# Exploring a minibinder against Ppha_2415

The target is UPF0235 protein Ppha_2415 from Pelodictyon phaeoclathratiforme.

Target sequence: MIELREKNGSAVFVVKAQPRSSKSRVCGLYNGGLKVNLKAAPVDDAANRECCELFSKLFRIPPSRVHILSGQSSRTKTVMVEGISSKAAALVLEPFG

Starting binder: GSSSRAAIKAMVKILKNMLKPLEERFFEAEKNGGDKEEKSAIAKAFAVAFRYMQELEDILDNN

Computed backbone of the complex, before any changes:
Amino acid sequence: MIELREKNGSAVFVVKAQPRSSKSRVCGLYNGGLKVNLKAAPVDDAANRECCELFSKLFRIPPSRVHILSGQSSRTKTVMVEGISSKAAALVLEPFG
Amino acid sequence: GSSSRAAIKAMVKILKNMLKPLEERFFEAEKNGGDKEEKSAIAKAFAVAFRYMQELEDILDNN
Repeated sequence: MIELREKNGSAVFVVKAQPRSSKSRVCGLYNGGLKVNLKAAPVDDAANRECCELFSKLFRIPPSRVHILSGQSSRTKTVMVEGISSKAAALVLEPFG
Repeated sequence: GSSSRAAIKAMVKILKNMLKPLEERFFEAEKNGGDKEEKSAIAKAFAVAFRYMQELEDILDNN
């Protein structure tokens, strides 16, 4: 089960990015967070945009509602999906857990 | 238009009413050590309806 926090009604979770992958996708559960493949290097703004677009598609929200709270230059990023409760996020992410 | 907006709002309300029981069933099953297949089926049903609701809400906000 992914470890989810909730901040002001928005789900927060940890992502471990695998950079320089052939395509962007959610891979599965990793140490209470999610492992994702990203095409870009983890230190680039491109990787953060790619991560936001990945969860934007998964939750069907605009990329501007996906926030990198910390780890902007790290393989380990803290992600918030604005307006999605931790309970709703748990169900959406369940196939990866 | 305005009439399309009212229909979309009504559908969002219907979807919210469908989603809440599914969420409750999922976490009740989780709490009770419930069957993995049951939890997966509930989560699949939830995700389909949830994503559709999000697309409709996006239309209301921007279009």

All structures and binding outcomes described here are computed, not measured.

## Round 1

What happens with aspartate in place of the binder's Glu23 and isoleucine in place of its Phe50? Glu23 rests against target Lys87, and Phe50 against target Ile84 and Val92.

Prediction: The variant ranks far worse than its parent, the best design so far, and cannot be placed reliably on the target. Lost hydrophobic packing may contribute, but the two effects cannot be separated.

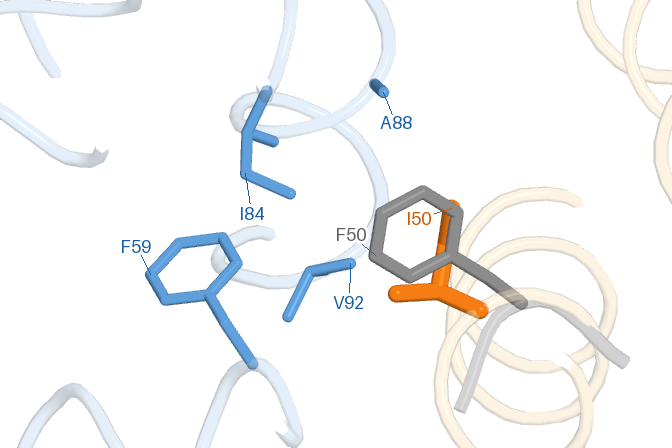
Isoleucine (orange) in place of binder Phe50 (gray), overlaid on the parent's pose, with target Phe59, Ile84, Ala88 and Val92 (blue). Dashes in these pictures mark polar contacts in a single prediction; the text goes by what most predictions agree on, which may be fewer bonds.

## Round 2

How does the binder fare with glutamate in place of Ala43 and serine in place of Glu55? Ala43 touches target Leu91 and Glu94, while Glu55 forms a salt bridge with target Arg60.

Prediction: The calculation strongly disfavors the pair and finds no dependable binding geometry. Crowding or repulsion near target Glu94 could be responsible, as could losing the salt bridge.

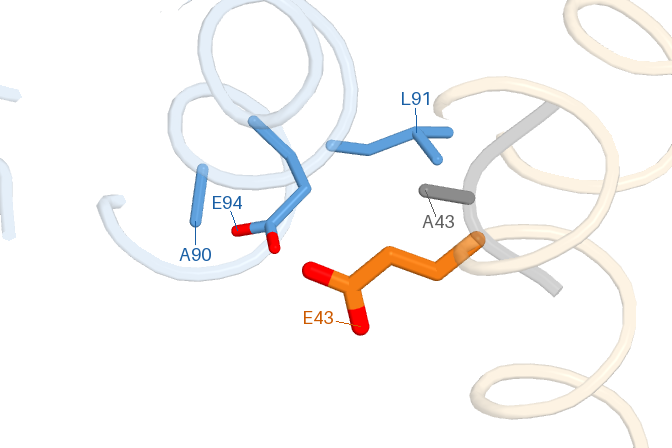
Glutamate in place of binder Ala43, with target Ala90, Leu91 and Glu94.

## Round 3

What about aspartate in place of Glu55, the binder's second-helix residue that leans on target Arg60 and pairs with its charge?

Prediction: This design ranks better and becomes the parent. Asp55 keeps the salt bridge without the packing, so the shorter acid may hold the charge pair with less flexibility to lose.

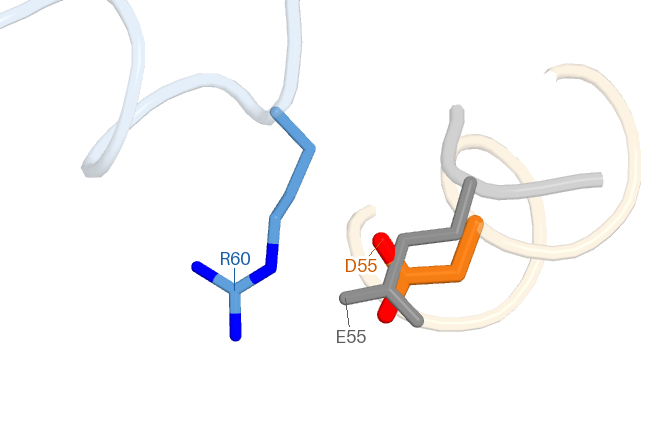
Aspartate in place of binder Glu55, with target Arg60.

## Round 4

Does arginine in place of Glu30 matter, where the binder's first helix meets target Met1?

Prediction: The ranking is essentially unchanged, and the parent stays. Arg30 still touches target Met1, suggesting that either charge suits this contact. Binder Glu23 gains a hydrogen bond to the target's Ala88 backbone and contact with its Leu91, without evident benefit.

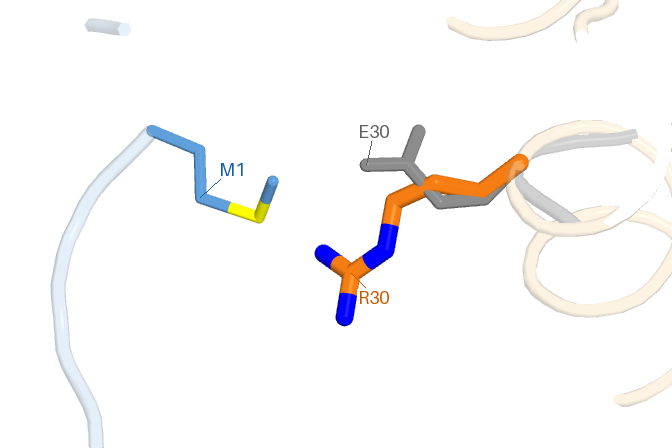
Arginine in place of binder Glu30, with target Met1.

## Round 5

Binder Ser40, on the second helix, only grazes target Glu94. What does arginine in place of Ser40 do?

Prediction: The replacement is predicted to be tolerated, with no real gain, and is not kept. Arg40 hydrogen-bonds to the backbone of target Pro95 and Gly97, and both it and binder Lys44 lie against that proline. These bonds may only repay the cost of immobilizing a long side chain.

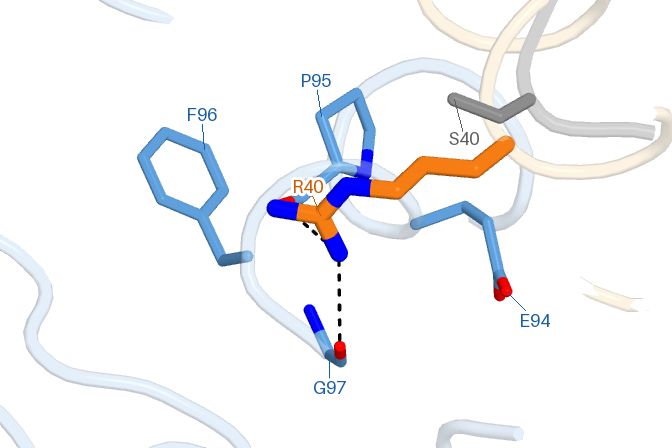
Arginine in place of binder Ser40, with target Glu94, Pro95, Phe96 and Gly97.

## Round 6

What follows from glutamine in place of Glu23 and leucine in place of Gln54? These binder residues contact target Lys87 and Arg60, respectively.

Prediction: Binding is predicted to be severely impaired, and no trustworthy complex emerges. Removing a charge and a polar group beside two basic target residues may be costly, though neither replacement is isolated.

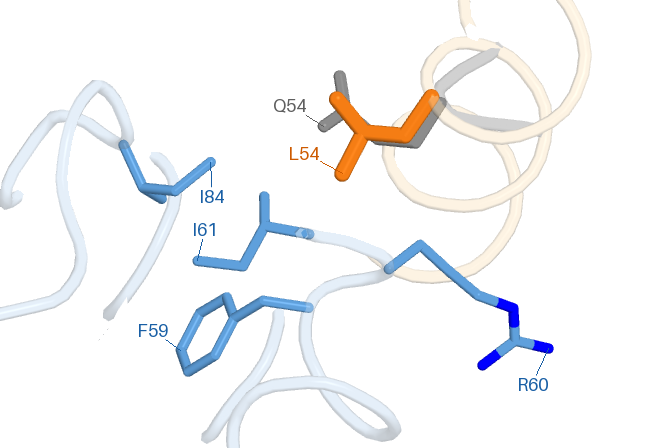
Leucine in place of binder Gln54, overlaid on the parent's pose, with target Phe59, Arg60, Ile61 and Ile84.

## Round 7

On the binder's first helix, Phe26 lies against target Met1, Leu91 and Glu94. What is the effect of aspartate in place of Phe26?

Prediction: It ranks about level with the parent, which is retained. Asp26 makes no lasting target contact, and the binder sits differently. The new arrangement may compensate for the missing ring, so the ring could still matter in the original one.

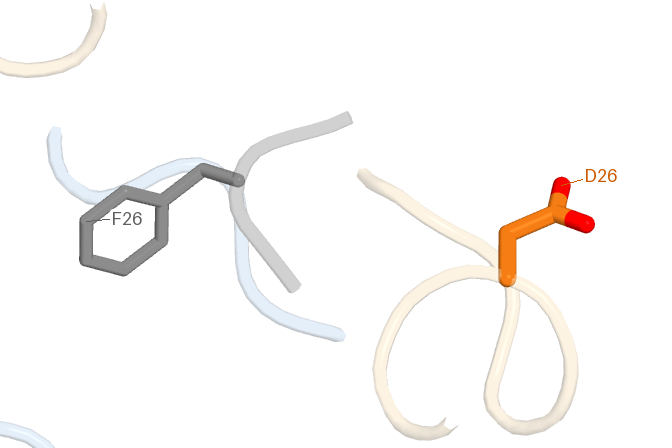
Aspartate in place of binder Phe26, with the parent overlaid on the variant's pose.

## Round 8

How does tyrosine in place of Phe27 compare, given that this binder ring touches target Lys87 and Leu91?

Prediction: The variant ranks lower. Tyr27 keeps both contacts and adds a hydrogen bond to the backbone of target Lys87, so the contacts do not explain the decline. Stripping water from the hydroxyl may cost more than the bond returns.

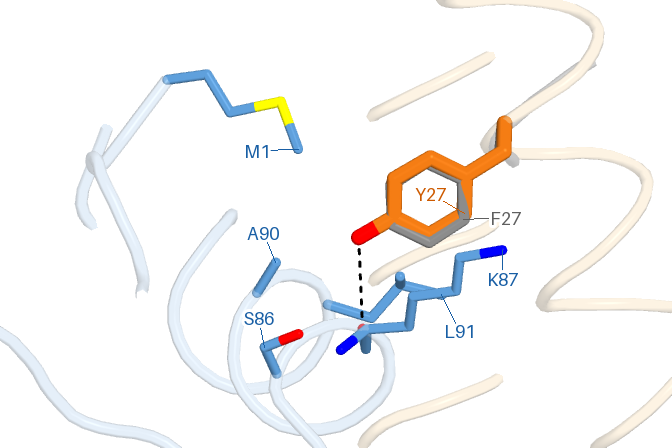
Tyrosine in place of binder Phe27, with target Met1, Ser86, Lys87, Ala90 and Leu91.

## Round 9

What if the binder has glutamate in place of Phe50, whose ring covers target Ile84 and Val92?

Prediction: This is predicted to be highly damaging, leaving the binder's placement uncertain. A carboxylate probably fares poorly against hydrocarbon side chains that cannot balance its charge.

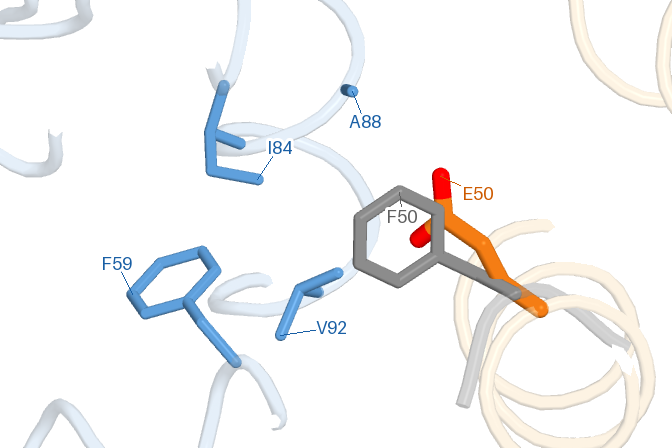
Glutamate in place of binder Phe50, overlaid on the parent's pose, with target Phe59, Ile84, Ala88 and Val92.

## Round 10

What comes of lysine in place of the binder's Phe27 and methionine in place of its Phe46? Phe27 contacts target Lys87 and Leu91; Phe46 contacts target Ala88, Leu91 and Val92.

Prediction: Together they rank far lower. The binder shifts, leaving Lys27 without a steady partner and Met46 against target Arg60. Removing both rings from around target Leu91 plausibly undoes the original fit.

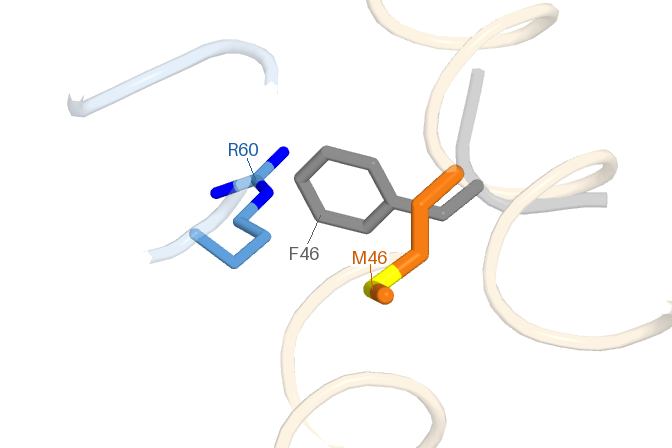
Methionine in place of binder Phe46, with target Arg60 and the parent overlaid on the variant's pose.

## Round 11

Binder Ala43 sits against target Leu91 and Glu94. How does isoleucine in place of Ala43 fare?

Prediction: It is heavily disfavored by the calculation, with no reliable docking arrangement. The site probably has room for a methyl group but little more, which would also fit the glutamate result in round 2.

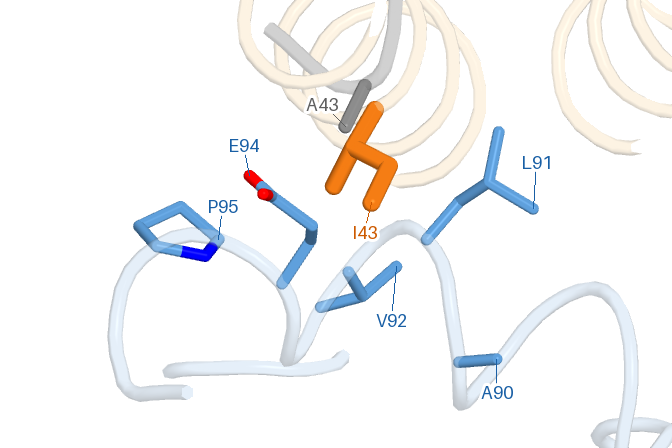
Isoleucine in place of binder Ala43, overlaid on the parent's pose, with target Ala90, Leu91, Val92, Glu94 and Pro95.

## Round 12

What about a binder with aspartate in place of Glu23 and leucine in place of Phe46? The old residues meet target Lys87 and the target's Ala88, Leu91 and Val92 patch, respectively.

Prediction: The design ranks much worse. In an altered pose, Asp23 forms a salt bridge with target Arg60, and Leu46 rests on that same arginine. Either smaller side chain might fail to support the original arrangement.

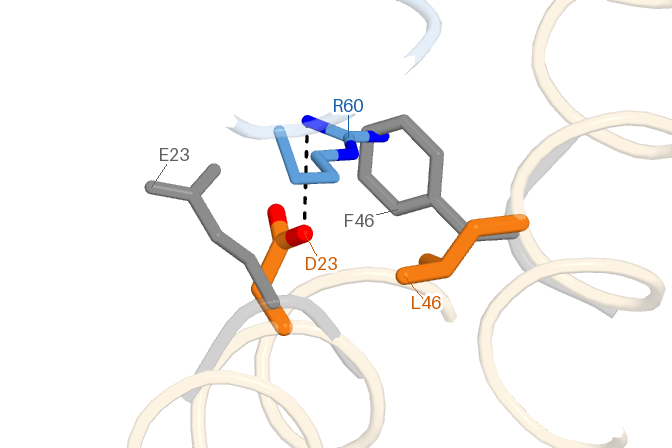
Leucine in place of binder Phe46 and aspartate in place of binder Glu23, with target Arg60 and the parent overlaid on the variant's pose.

## Round 13

What does asparagine in place of Phe50 do where the binder meets target Ile84 and Val92?

Prediction: The replacement is predicted to impair binding greatly, and no pose is convincing. Since a neutral amide also fares badly here, the likely problem is losing the large nonpolar ring, consistent with rounds 1 and 9.

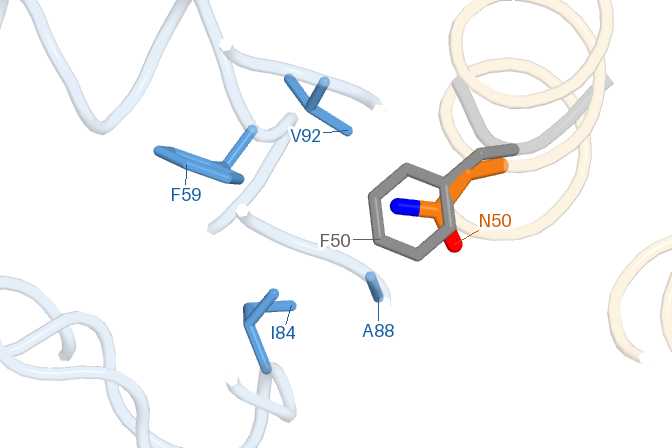
Asparagine in place of binder Phe50, overlaid on the parent's pose, with target Phe59, Ile84, Ala88 and Val92.

## Round 14

How do arginine in place of Ser40 and leucine in place of Asp58 combine on the binder's second helix? Ser40 brushes target Glu94, and Asp58 has no consistent target contact.

Prediction: The calculation favors the pair, and both enter the parent. Arg40 lies on target Pro95 and hydrogen-bonds to its backbone, while binder Lys44 also reaches that proline. Binder Leu58 meets target Pro62. Because Arg40 alone makes little difference in round 5, the leucine's nonpolar contact probably supplies the gain, alone or in concert with it.

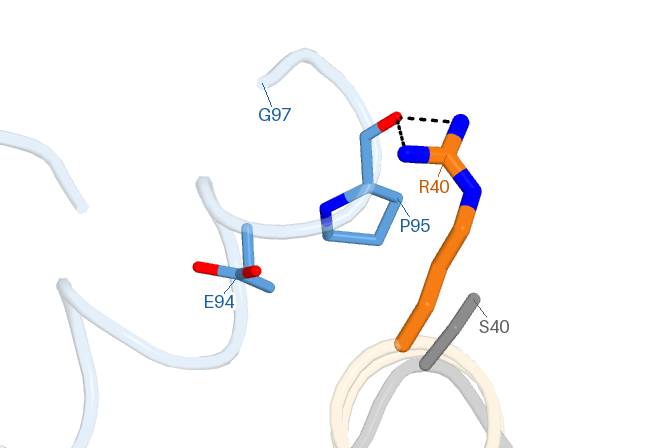
Arginine in place of binder Ser40, with target Glu94, Pro95 and Gly97.

## Round 15

What results from arginine in place of Glu30 and isoleucine in place of Ala47? Binder Glu30 contacts target Met1, while binder Ala47 scarcely reaches target Val92.

Prediction: The combination ranks higher and is carried forward. Arg30 stays on target Met1, and Ile47 nestles against target Leu91, Val92 and Pro95. Arg30 alone is neutral on an earlier parent, so better hydrophobic filling by Ile47 is the likelier cause.

Elsewhere, binder Lys36 gains a hydrogen bond to the target's Gly97 backbone, and binder Glu23 and Arg51 settle against target Leu91 and Leu58, respectively. Binder Phe27, Lys44 and Phe46 lose their respective contacts with target Leu91, Pro95 and Val92.

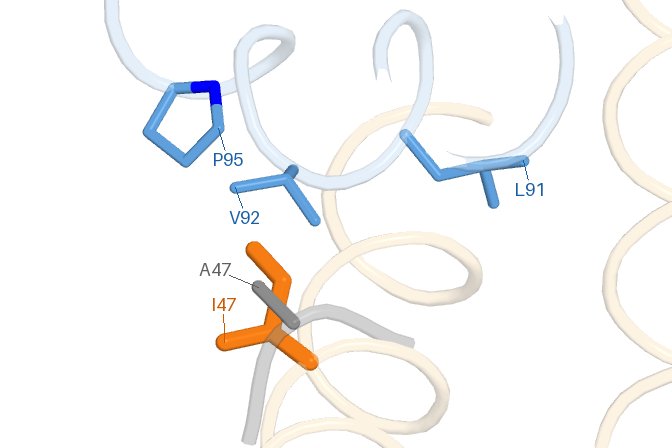
Isoleucine in place of binder Ala47, with target Leu91, Val92 and Pro95.

## Round 16

What changes with glutamine in place of the binder's Arg25 and tyrosine in place of its Phe26? Arg25 has no regular target partner, whereas Phe26 touches target Leu91 and Glu94.

Prediction: The ranking hardly moves, so the parent stands. Gln25 remains unengaged, and Tyr26 keeps the ring's contacts while hydrogen-bonding to target Glu94. That bond may simply substitute for bonds to water.

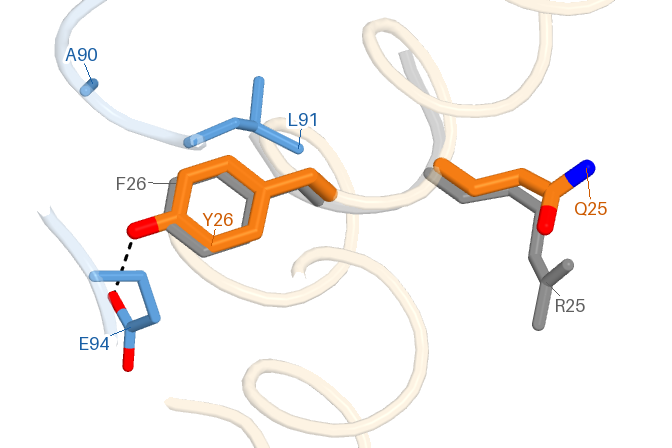
Tyrosine in place of binder Phe26 and glutamine in place of binder Arg25, with target Ala90, Leu91 and Glu94.

## Round 17

How does the binder respond to threonine in place of Leu22 and leucine in place of Lys36? Leu22 skims target Leu91, and Lys36 hydrogen-bonds to the backbone of target Gly97.

Prediction: The pair is predicted to be very damaging. Thr22 makes no steady target contact, and Leu36 only grazes target Glu94. Binder Arg51, Gln54 and Leu58 lose packing against target Leu58, Arg60 and Pro62, although binder Phe27 regains target Leu91 and binder Gln54 bonds to the target's Phe59 backbone. The lost lysine bond or poorer helix support from threonine could be responsible.

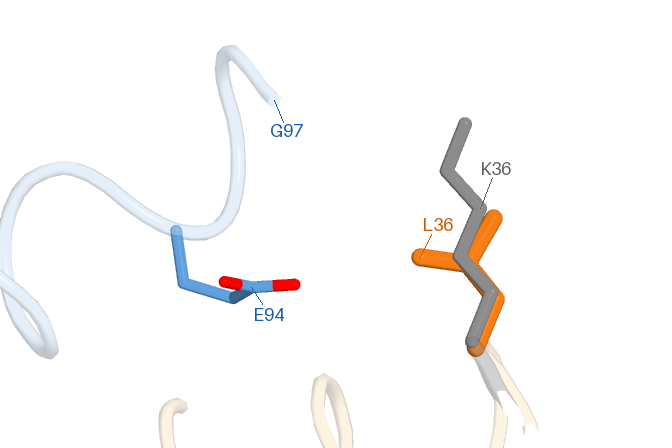
Leucine in place of binder Lys36, with target Glu94 and Gly97.

## Round 18

What happens with valine in place of Arg30 and tyrosine in place of Phe46? Binder Arg30 touches target Met1, and binder Phe46 touches target Ala88 and Leu91.

Prediction: This variant ranks worse, although both new residues keep those contacts. Binder Phe50 gains target Ala88 and binder Gln54 bonds to the target's Phe59 backbone, but the same three packing contacts disappear as in round 17. A hydroxyl beside the hydrophobic patch may disturb the fit, though valine could also contribute.

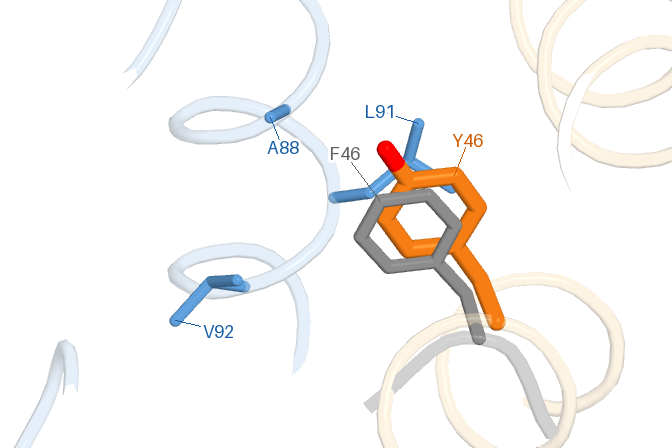
Tyrosine in place of binder Phe46, with target Ala88, Leu91 and Val92.

## What does this target want from a binder?

The best design comes from round 15 and ranks far better than the start, with a confidently modelled interface. It carries Arg30, Arg40, Ile47, Asp55 and Leu58.

Final binder: GSSSRAAIKAMVKILKNMLKPLEERFFEARKNGGDKEEKRAIAKAFIVAFRYMQDLELILDNN

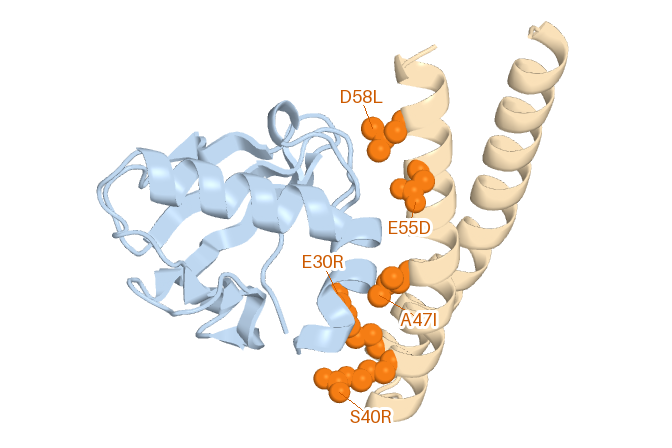
The final complex, with the target pale blue, the binder pale orange and side chains that differ from the start as orange spheres.

The predictions favor hydrophobic coverage of the target's Ile84, Ala88, Leu91 and Val92. In the binder, that means phenylalanine at 50, a small alanine at 43 and, judging from paired replacements, phenylalanine at 46 and isoleucine at 47. Phenylalanine is preferred to tyrosine at 27, while positions 26 and 30 are more permissive.

Around that core, the favored design pairs binder Asp55 with target Arg60, binder Leu58 with target Pro62, and binder Asp61 with target Arg65. Binder Lys36 and Arg40 hydrogen-bond to the target's C-terminal backbone, though Arg40 alone brings no predicted gain.

The predictions argue against polar replacements at binder position 50, bulk at 43, and assuming that an extra hydrogen bond makes a better design.